User: The target is thioredoxin from Enterobacterales.

Target sequence: MLDHYTVALEQWKGKQVYLNFWSASCGGCLAEMAALDKLSQQYPQDIVVVAINTDPQQVDISPLLAQRNISYPVIRDQLGITQERYQVIGTPTSFMIDRNGKVTELHQGARNEKDLTLLFQQWATGA

Starting binder sequence: SNSRNSNSVFANKLEIIFNMEMILDFLNDYPSEREQRRFKRLLRKLIKALKESGDPEFRRIGRELERVFREIEGMSSPKDWKRKLEEFVRRLRQ

Predicted structure:
């Protein structure tokens, strides 16, 4: 159980963070992107989606992001520091982080759009 | 448009700040010697990557962070390490 983590980025302080680890070869990751982008824009005062890319340096993710018009922040974890912090070994892996910076849920694997929609709706109403 | 990224480890300053904040999150209130060594190892890794960047601004950030790291190496309290690095991060966000 994760007992102490938060995304310590100042610009997202006070929001619920959906921290999503993904890779370009991960079909489940790619299948979630449109839903995550839509939902992130639907609850902008309550939830931020932050995506951590786990691909090695030689993989160019820019065309993929541009093709999909992704608007949420994507951070490349080229030094592996974030993957080490969260002990991530596969993608997609997501963490729900509350407004106080506590990890409240870890989920391994993809969710379909219906499940993501219900999850975000329930999560946003807790504000 | 056709991306011609030069194999840069960091795409932008946000990634640099994010890495620093991740390193800060490794430090618990009472970190073990192993945890303290991990903090220093990760900070050195970040400094090295910055100093090797093709971007002059990232190289400058790396040199400044290295200076902060040398100050941290002279401090016995992880609380002081956190304060020094947090101050550096705040300056970068401006």
């Amino acid at each position: 159980m994760l007992d102490h983590y938060t995304v310590a980025l100042e610009q997202w302080k006070g929001k619920q963070v959906y921290l999503n680890f993904w890779s370009a070869s991960c079909g489940g990751c790619l299948a979630e992107m449109a839903a995550l982008d839509k939902l992130s824009q639907q609850y902008p005062q309550d939830i931020v989606v932050v995506a951590i890319n786990t691909d090695p340096q030689q993989v160019d993710i820019s065309p993929l992001l541009a093709q999909r018009n992704i608007s949420y922040p994507v951070i490349r974890d080229q030094l592996g520091i974030t993957q080490e912090r969260y002990q991530v070994i596969g993608t997609p892996t997501s963490f729900m982080i509350d407004r106080n910076g506590k990890v409240t849920e870890l989920h391994q694997g993809a969710r379909n759009e219906k499940d993501l929609t219900l999850l975000f709706q329930q999560w946003a109403t807790g504000a | 448009s056709n991306s011609r990224n030069s194999n840069s480890v960091f795409a932008n300053k946000l990634e640099i700040i994010f890495n620093m904040e991740m390193i800060l999150d490794f430090l618990n209130d009472y970190p073990s010697e192993r945890e303290q060594r991990r903090f220093k190892r990760l900070l050195r890794k970040l400094i090295k990557a910055l100093k090797e960047s093709g971007d002059p601004e990232f190289r400058r950030i790396g040199r400044e962070l290295e200076r902060v790291f040398r100050e941290i190496e002279g401090m016995s309290s992880p609380k002081d390490w956190k304060r020094k690095l947090e101050e550096f991060v705040r300056r970068l966000r401006q």

All structures and binding effects discussed here are predicted by computation, not measured in a laboratory.

What happens if the binder's aspartate 25 goes to glycine and arginine 38 to serine?

Advisor: The predicted effect is positive, and this mutant becomes the template. In helix 2, Asp25 rests against the target's Arg85, which glycine only brushes. Position 38, in helix 3, just grazes the target's Glu84 either way. The binder's Leu42 gains contact with Glu84, while its Glu15 loses a hydrogen bond to the target's Arg76 backbone. Smaller side chains may let the helices settle differently, but neither mutation can be credited alone.

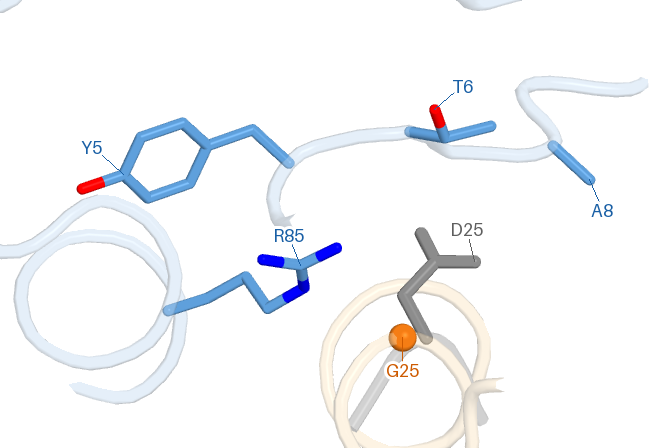
Aspartate 25 to glycine near the target's Tyr5, Thr6, Ala8 and Arg85, with the old side chain gray, the new one orange and target residues blue. In every panel, a dashed line is a polar contact in that particular model; the discussion ignores those that don't recur across predictions.

User: What about asparagine 7 to aspartate?

Advisor: Predicted binding is essentially unchanged, so the template stays. In helix 1, Asn7 makes a backbone hydrogen bond to the target's Gln57, which aspartate hardly reaches. A new bond from the binder's Asn28 to the target's Thr6 backbone may compensate.

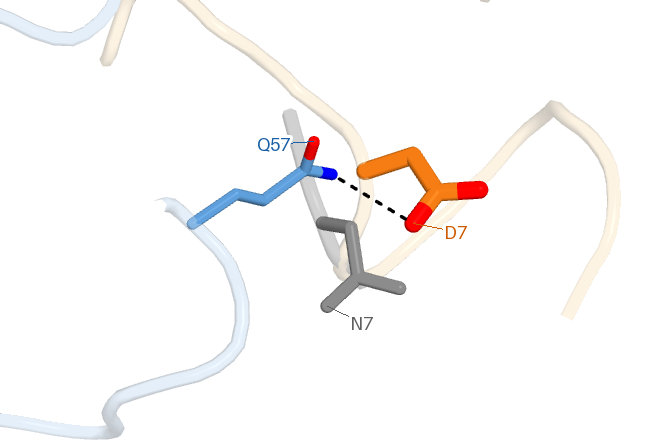
Asparagine 7 to aspartate beside the target's Gln57.

User: And glutamate 21 to lysine with leucine 42 to phenylalanine?

Advisor: The pair is predicted to diminish binding sharply and is dropped. In helix 2, Glu21 only skims the target, whereas lysine lies against its Val7 and Ala8 and forms a salt bridge with its Glu10. In helix 3, Phe42 keeps leucine's contacts with the target's Ile81 and Glu84 and adds Gly80. However, the binder's Phe18 loses the target's Leu9 and Trp12, and its Glu15 loses Ile75. The new contacts seem to come at the expense of more valuable hydrophobic packing.

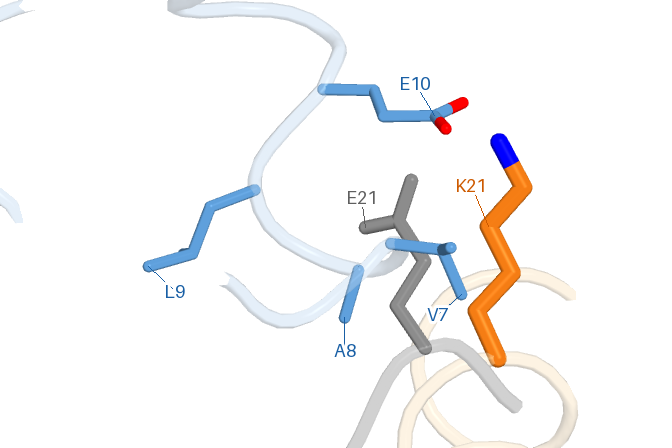
Glutamate 21 to lysine with the target's Val7, Ala8, Leu9 and Glu10.

User: How does methionine 22 to valine fare?

Advisor: It is predicted to boost binding, and Val22 joins Gly25 and Ser38 in the template. Met22, in helix 2, contacts the target's Thr82 and Tyr86; valine keeps Thr82 and trades Tyr86 for Arg85. The binder's Glu21 now rests on the target's Leu9, though its Phe26 leaves Glu84. A compact, less flexible hydrophobic side chain probably fits this spot more snugly.

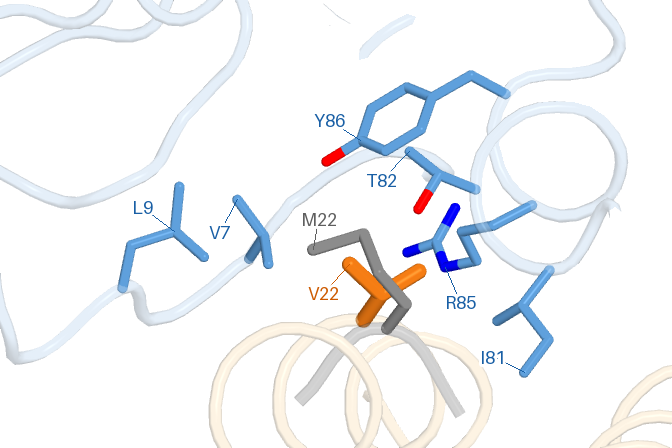
Methionine 22 to valine among the target's Leu9, Thr82, Arg85 and Tyr86.

User: What of asparagine 28 to threonine with leucine 42 to methionine?

Advisor: The predicted effect is strongly negative, so neither is kept. Thr28, in a loop, leans on the target's His4, which asparagine only brushes, and Met42 retains leucine's partners. Two of the template's hydrogen bonds disappear, though: from the binder's Glu21 to the target's Glu10 backbone, and from the binder's Gly25 backbone to the target's Arg85. That suggests helix 2 sits less well, although either mutation could be responsible.

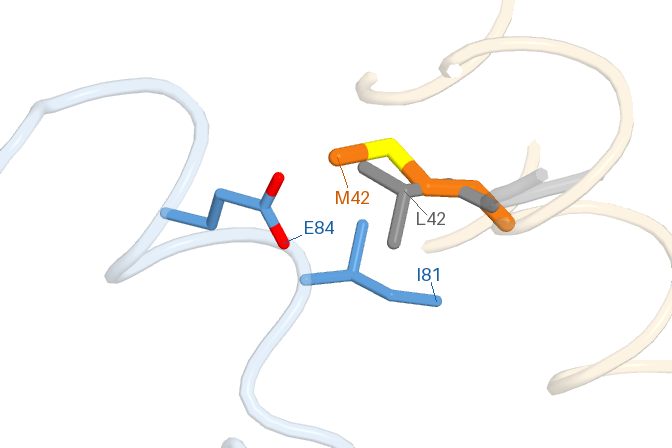
Leucine 42 to methionine beside the target's Ile81 and Glu84.

User: Suppose serine 6 goes to asparagine and asparagine 28 to isoleucine.

Advisor: The predicted effect is neutral, and the template stands. Position 6, in helix 1, touches the target only lightly with either residue. Ile28 settles against the target's Thr6 and Val7, and the binder's Ser8 gains a backbone hydrogen bond to the target's Gln78. These peripheral additions apparently count for little.

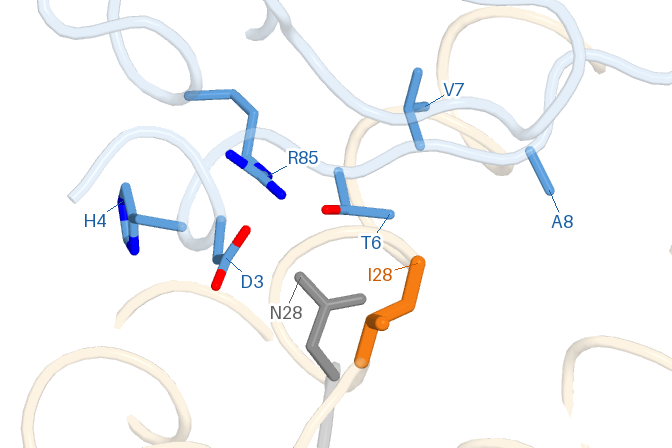
Asparagine 28 to isoleucine near the target's His4, Thr6 and Val7.

User: And asparagine 19 to aspartate with asparagine 28 to glutamine?

Advisor: Together they are predicted to diminish binding and are set aside. Asp19, in helix 2, meets the target's Ile81 more fully than asparagine does, but brings a negative charge close to the target's Asp77. Gln28 merely grazes the target's Thr6, and the binder's Glu21 loses its hold on Leu9 and Glu10. Charge repulsion is a plausible cause, though not an isolated one.

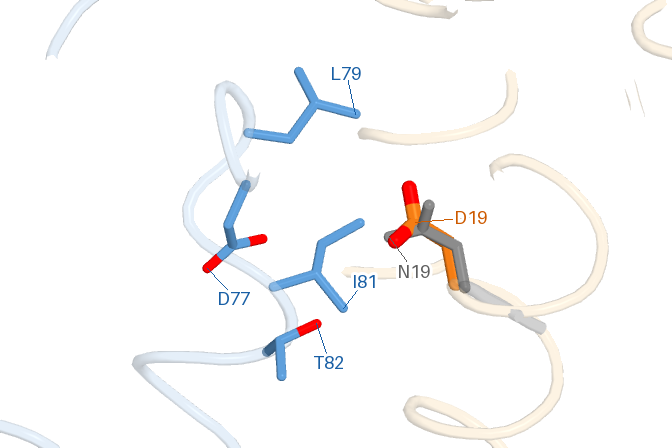
Asparagine 19 to aspartate with the target's Asp77, Leu79, Ile81 and Thr82.

User: What about asparagine 28 to lysine plus lysine 79 to arginine?

Advisor: Here the predicted effect is negative, leaving the template as it is. Lys28 gives up asparagine's faint contacts, and binder position 79, in helix 5, stays clear of the target either way. The binder's Phe26 and Ser38 gain contacts, but its Gly25 loses the bond to the target's Arg85 and its Leu42 leaves Glu84. Any harm seems indirect.

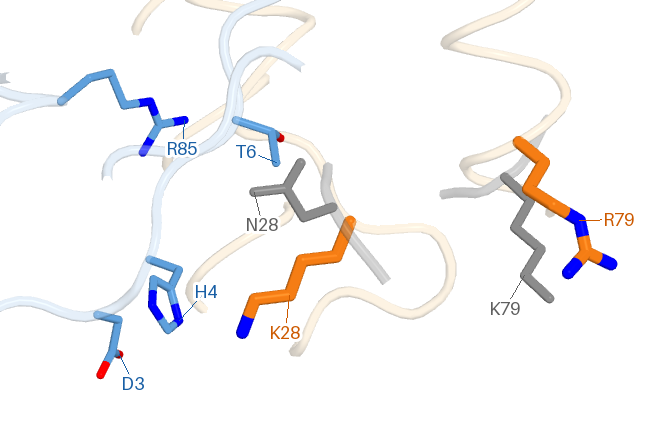
Asparagine 28 to lysine and lysine 79 to arginine, shown with the target's Asp3, His4, Thr6 and Arg85.

User: How about serine 38 to histidine with arginine 41 to lysine?

Advisor: Binding is predicted to hold steady, so the template is retained. In helix 3, Arg41 forms a salt bridge with the target's Glu84, which lysine fails to maintain despite having the same charge. His38, however, hydrogen-bonds to Glu84, which serine scarcely reaches. That bond, along with new backbone hydrogen bonds to the target's Arg76, may offset the loss.

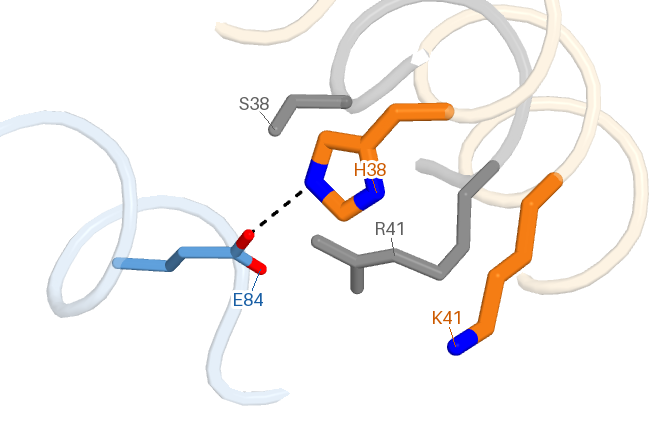
Serine 38 to histidine and arginine 41 to lysine beside the target's Glu84.

User: What does phenylalanine 26 to tyrosine do?

Advisor: It makes no appreciable difference to predicted binding and is not adopted. Either ring, on helix 2, lies against the target's Arg85, and the added hydroxyl finds no new partner.

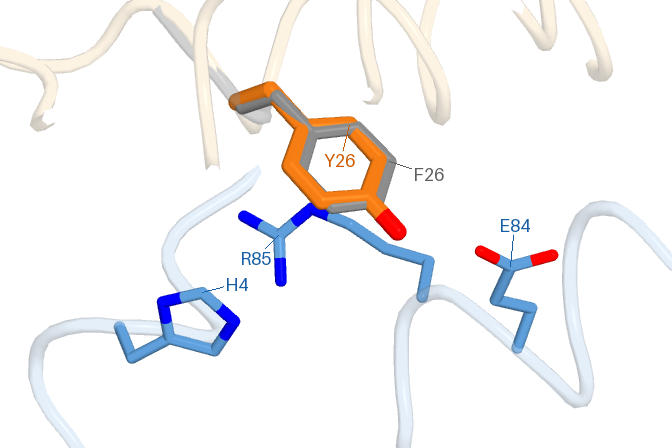
Phenylalanine 26 to tyrosine near the target's His4, Glu84 and Arg85.

User: And glutamate 15 to alanine with leucine 42 to valine?

Advisor: This mutant is predicted to diminish binding greatly and is discarded. Glu15, in helix 2, rests against the target's Ile75, which alanine no longer reaches. Val42 keeps the target's Ile81 but loses Glu84, and the binder's Gly25 loses its bond to Arg85. Shortening both side chains probably loosens the fit more than new contacts from the binder's Glu21 and Phe26 can repair.

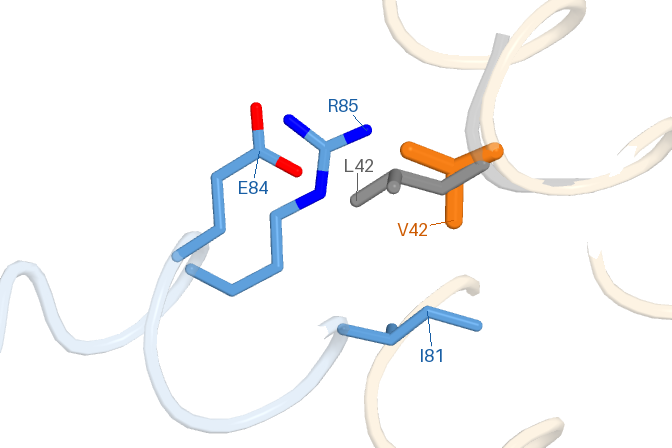
Leucine 42 to valine with the target's Ile81, Glu84 and Arg85.

User: What happens with phenylalanine 18 to methionine?

Advisor: The predicted effect is neutral, and the template keeps Phe18. From helix 2, that ring reaches into a largely hydrophobic patch formed by the target's Leu9, Trp12, Ile52, Ile75 and Thr82. Methionine holds on to Leu9, Trp12 and Ile75, which suggests that a sizeable nonpolar side chain suffices without being aromatic.

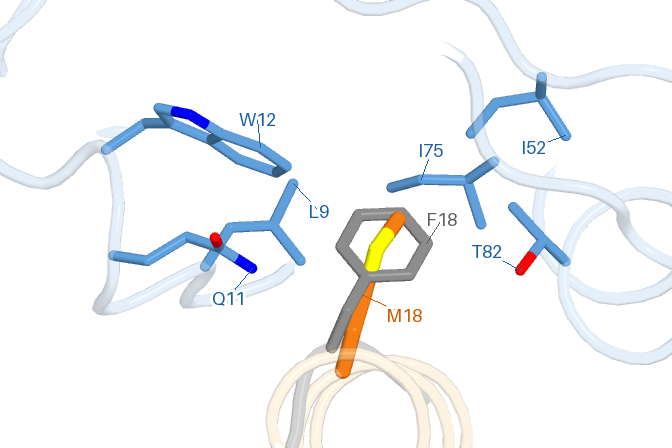
Phenylalanine 18 to methionine among the target's Leu9, Trp12, Ile52, Ile75 and Thr82.

User: And phenylalanine 18 to asparagine with arginine 93 to serine?

Advisor: The predicted effect is severely negative, so both are left behind. Asn18 abandons the hydrophobic patch and only brushes the target's Ala8. In helix 5, Ser93 loses arginine's contact with the target's Glu10. The binder changes position, and its Glu15 and Glu21 lose their contacts too. A short polar residue probably cannot anchor that patch, though the second mutation may contribute.

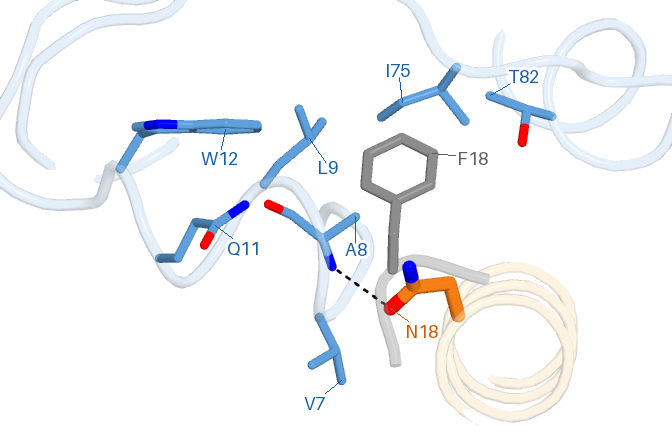
Phenylalanine 18 to asparagine near the target's Ala8, Leu9, Trp12 and Ile75.

User: What about serine 6 to alanine with alanine 49 to glutamine?

Advisor: They are predicted to diminish binding substantially, and the template stays. Ala6 gains a backbone hydrogen bond to the target's Gln57, and Gln49, in helix 3, touches the target's Leu79 just as alanine does. Farther off, the binder's Gly25 loses its bond to Arg85 and its Leu42 leaves Glu84. The bulkier glutamine might nudge helix 3, but the contacts do not clearly explain so large a drop.

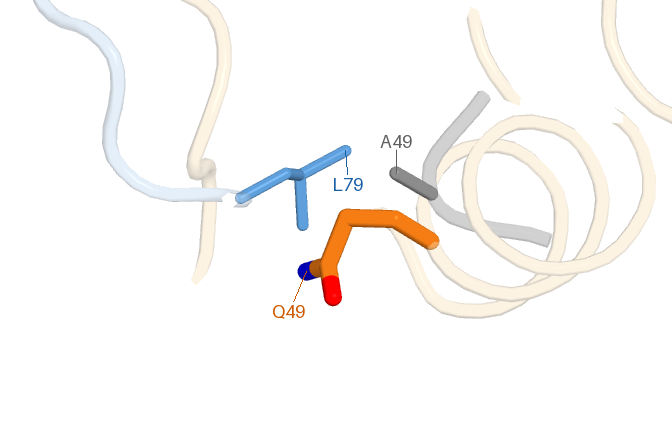
Alanine 49 to glutamine beside the target's Leu79.

User: Suppose glutamate 15 goes to tyrosine and glutamate 21 to isoleucine.

Advisor: A large negative effect is predicted, and neither is carried forward. Tyr15 keeps contact with the target's Ile75 and adds a hydrogen bond to its Arg76 backbone. Ile21 moves to the target's Tyr5, giving up Leu9 and the Glu10 backbone bond, which its nonpolar side chain cannot make. The binder sits differently, and its Arg93 leaves Glu10. Glu21 may help hold it in register.

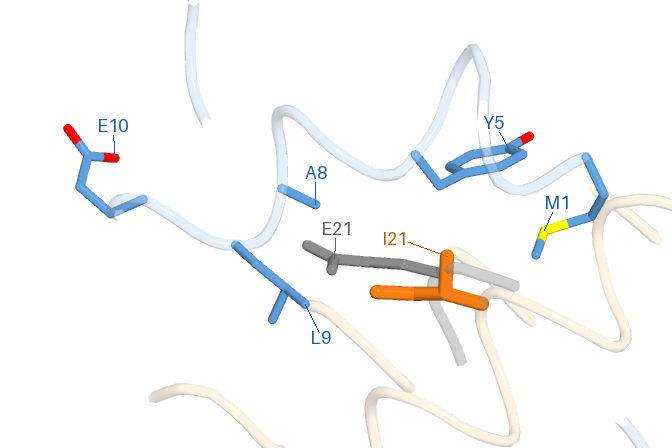
Glutamate 21 to isoleucine with the target's Tyr5, Leu9 and Glu10.

User: How do leucine 14 to tyrosine and glycine 25 to tyrosine fare?

Advisor: Predicted binding is greatly diminished, so the template is unchanged. In helix 2, Tyr14 loses leucine's light touch on the target's Gln11. Tyr25 forfeits glycine's backbone bond to the target's Arg85 and only skims Tyr86. The binder's Phe26 and Ser38 bond to Arg85 instead, apparently without making up for it. A large ring at position 25 may prevent a close approach.

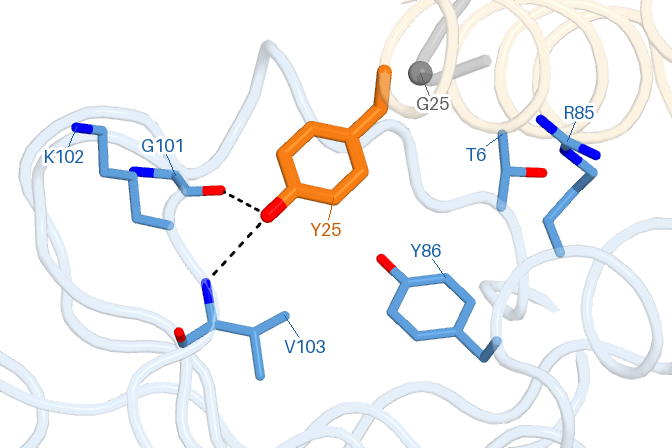
Glycine 25 to tyrosine near the target's Thr6, Arg85 and Tyr86.

User: And glutamate 21 to aspartate with arginine 41 to asparagine?

Advisor: The predicted effect is negative, and the mutant is dropped. Asp21 keeps the charge but seems too short to preserve the contact with the target's Leu9 or the bond to its Glu10 backbone. Asn41, shorter than arginine and uncharged, loses the salt bridge to the target's Glu84. Either loss could account for the decline.

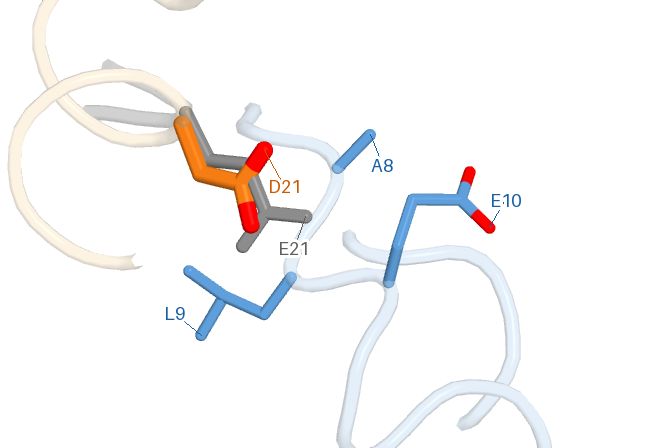
Glutamate 21 to aspartate beside the target's Ala8, Leu9 and Glu10.

User: What of serine 3 to lysine with leucine 14 to aspartate?

Advisor: Predicted binding stays about level, and the template remains. Position 3, in helix 1, has no lasting contact with the target either way. Asp14, like leucine, only brushes the target's Gln11. Both sites are probably peripheral enough to accept a charge.

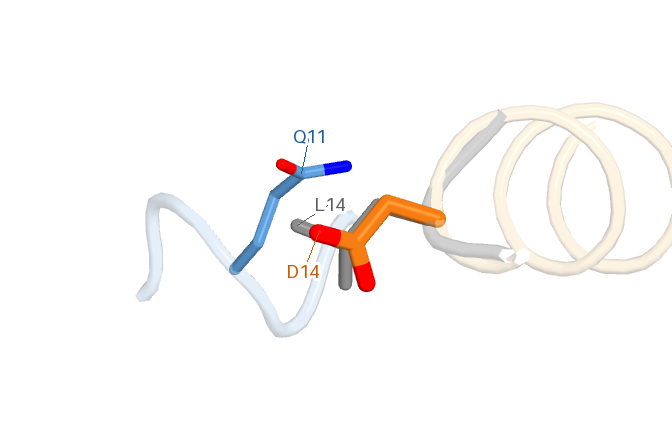
Leucine 14 to aspartate beside the target's Gln11.

User: What does arginine 41 to histidine do?

Advisor: It is predicted to diminish binding markedly and is not kept. Histidine, shorter and mostly uncharged, loses the salt bridge to the target's Glu84. The binder's Leu42 also leaves Glu84, and its Gly25 loses the bond to Arg85, despite gains by its Glu15, Phe26 and Ser38. Since the Lys41 mutant holds level with His38 bonding to Glu84, the inference is that Glu84 needs a polar partner.

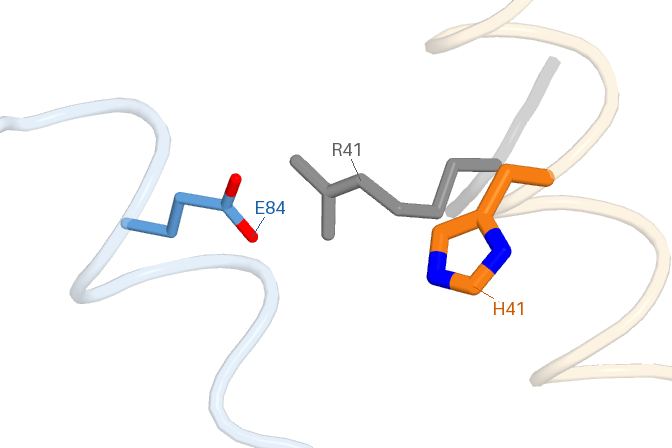
Arginine 41 to histidine beside the target's Glu84.

User: Which design comes out best, and what does this target want from a binder?

Advisor: The best combines aspartate 25 to glycine, arginine 38 to serine and methionine 22 to valine. It is predicted to bind far better than the starting design, with a confidently modelled interface.

Final binder sequence: SNSRNSNSVFANKLEIIFNMEVILGFLNDYPSEREQRSFKRLLRKLIKALKESGDPEFRRIGRELERVFREIEGMSSPKDWKRKLEEFVRRLRQ

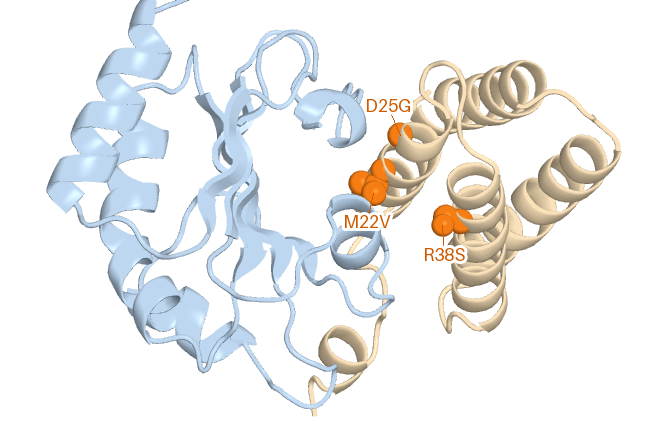
The final complex, with the target pale blue, the binder pale orange and side chains that differ from the start as orange spheres.

On helix 2, the predictions favor a sizeable hydrophobic residue, phenylalanine or methionine, at position 18, against the target's Leu9, Trp12 and Ile75. They favor compact valine at 22, by the target's Thr82 and Arg85, and glycine at 25 with an aromatic ring at 26, both meeting Arg85. Glutamates suit 15 and 21, the first reaching the target's Ile75 and the second its Leu9 and Glu10 backbone.

On helix 3, they favor arginine at 41 for the target's Glu84 and leucine at 42 against Ile81 and Glu84. The binder's Val9, Phe10, Lys45 and Ala49 surround the target's Leu79, while its Ile23 meets Ile81 and its Arg93 meets Glu10.

The clearest thing to avoid is leaving the target's Glu84 without a polar partner. With less certainty, because the evidence comes from paired mutations, the predictions also disfavor a short polar residue at 18, a negative charge at 19, bulk at 25 or 49, and replacing Glu21 or Leu42. Extra contacts at the rim bring no predicted benefit when these central ones are lost.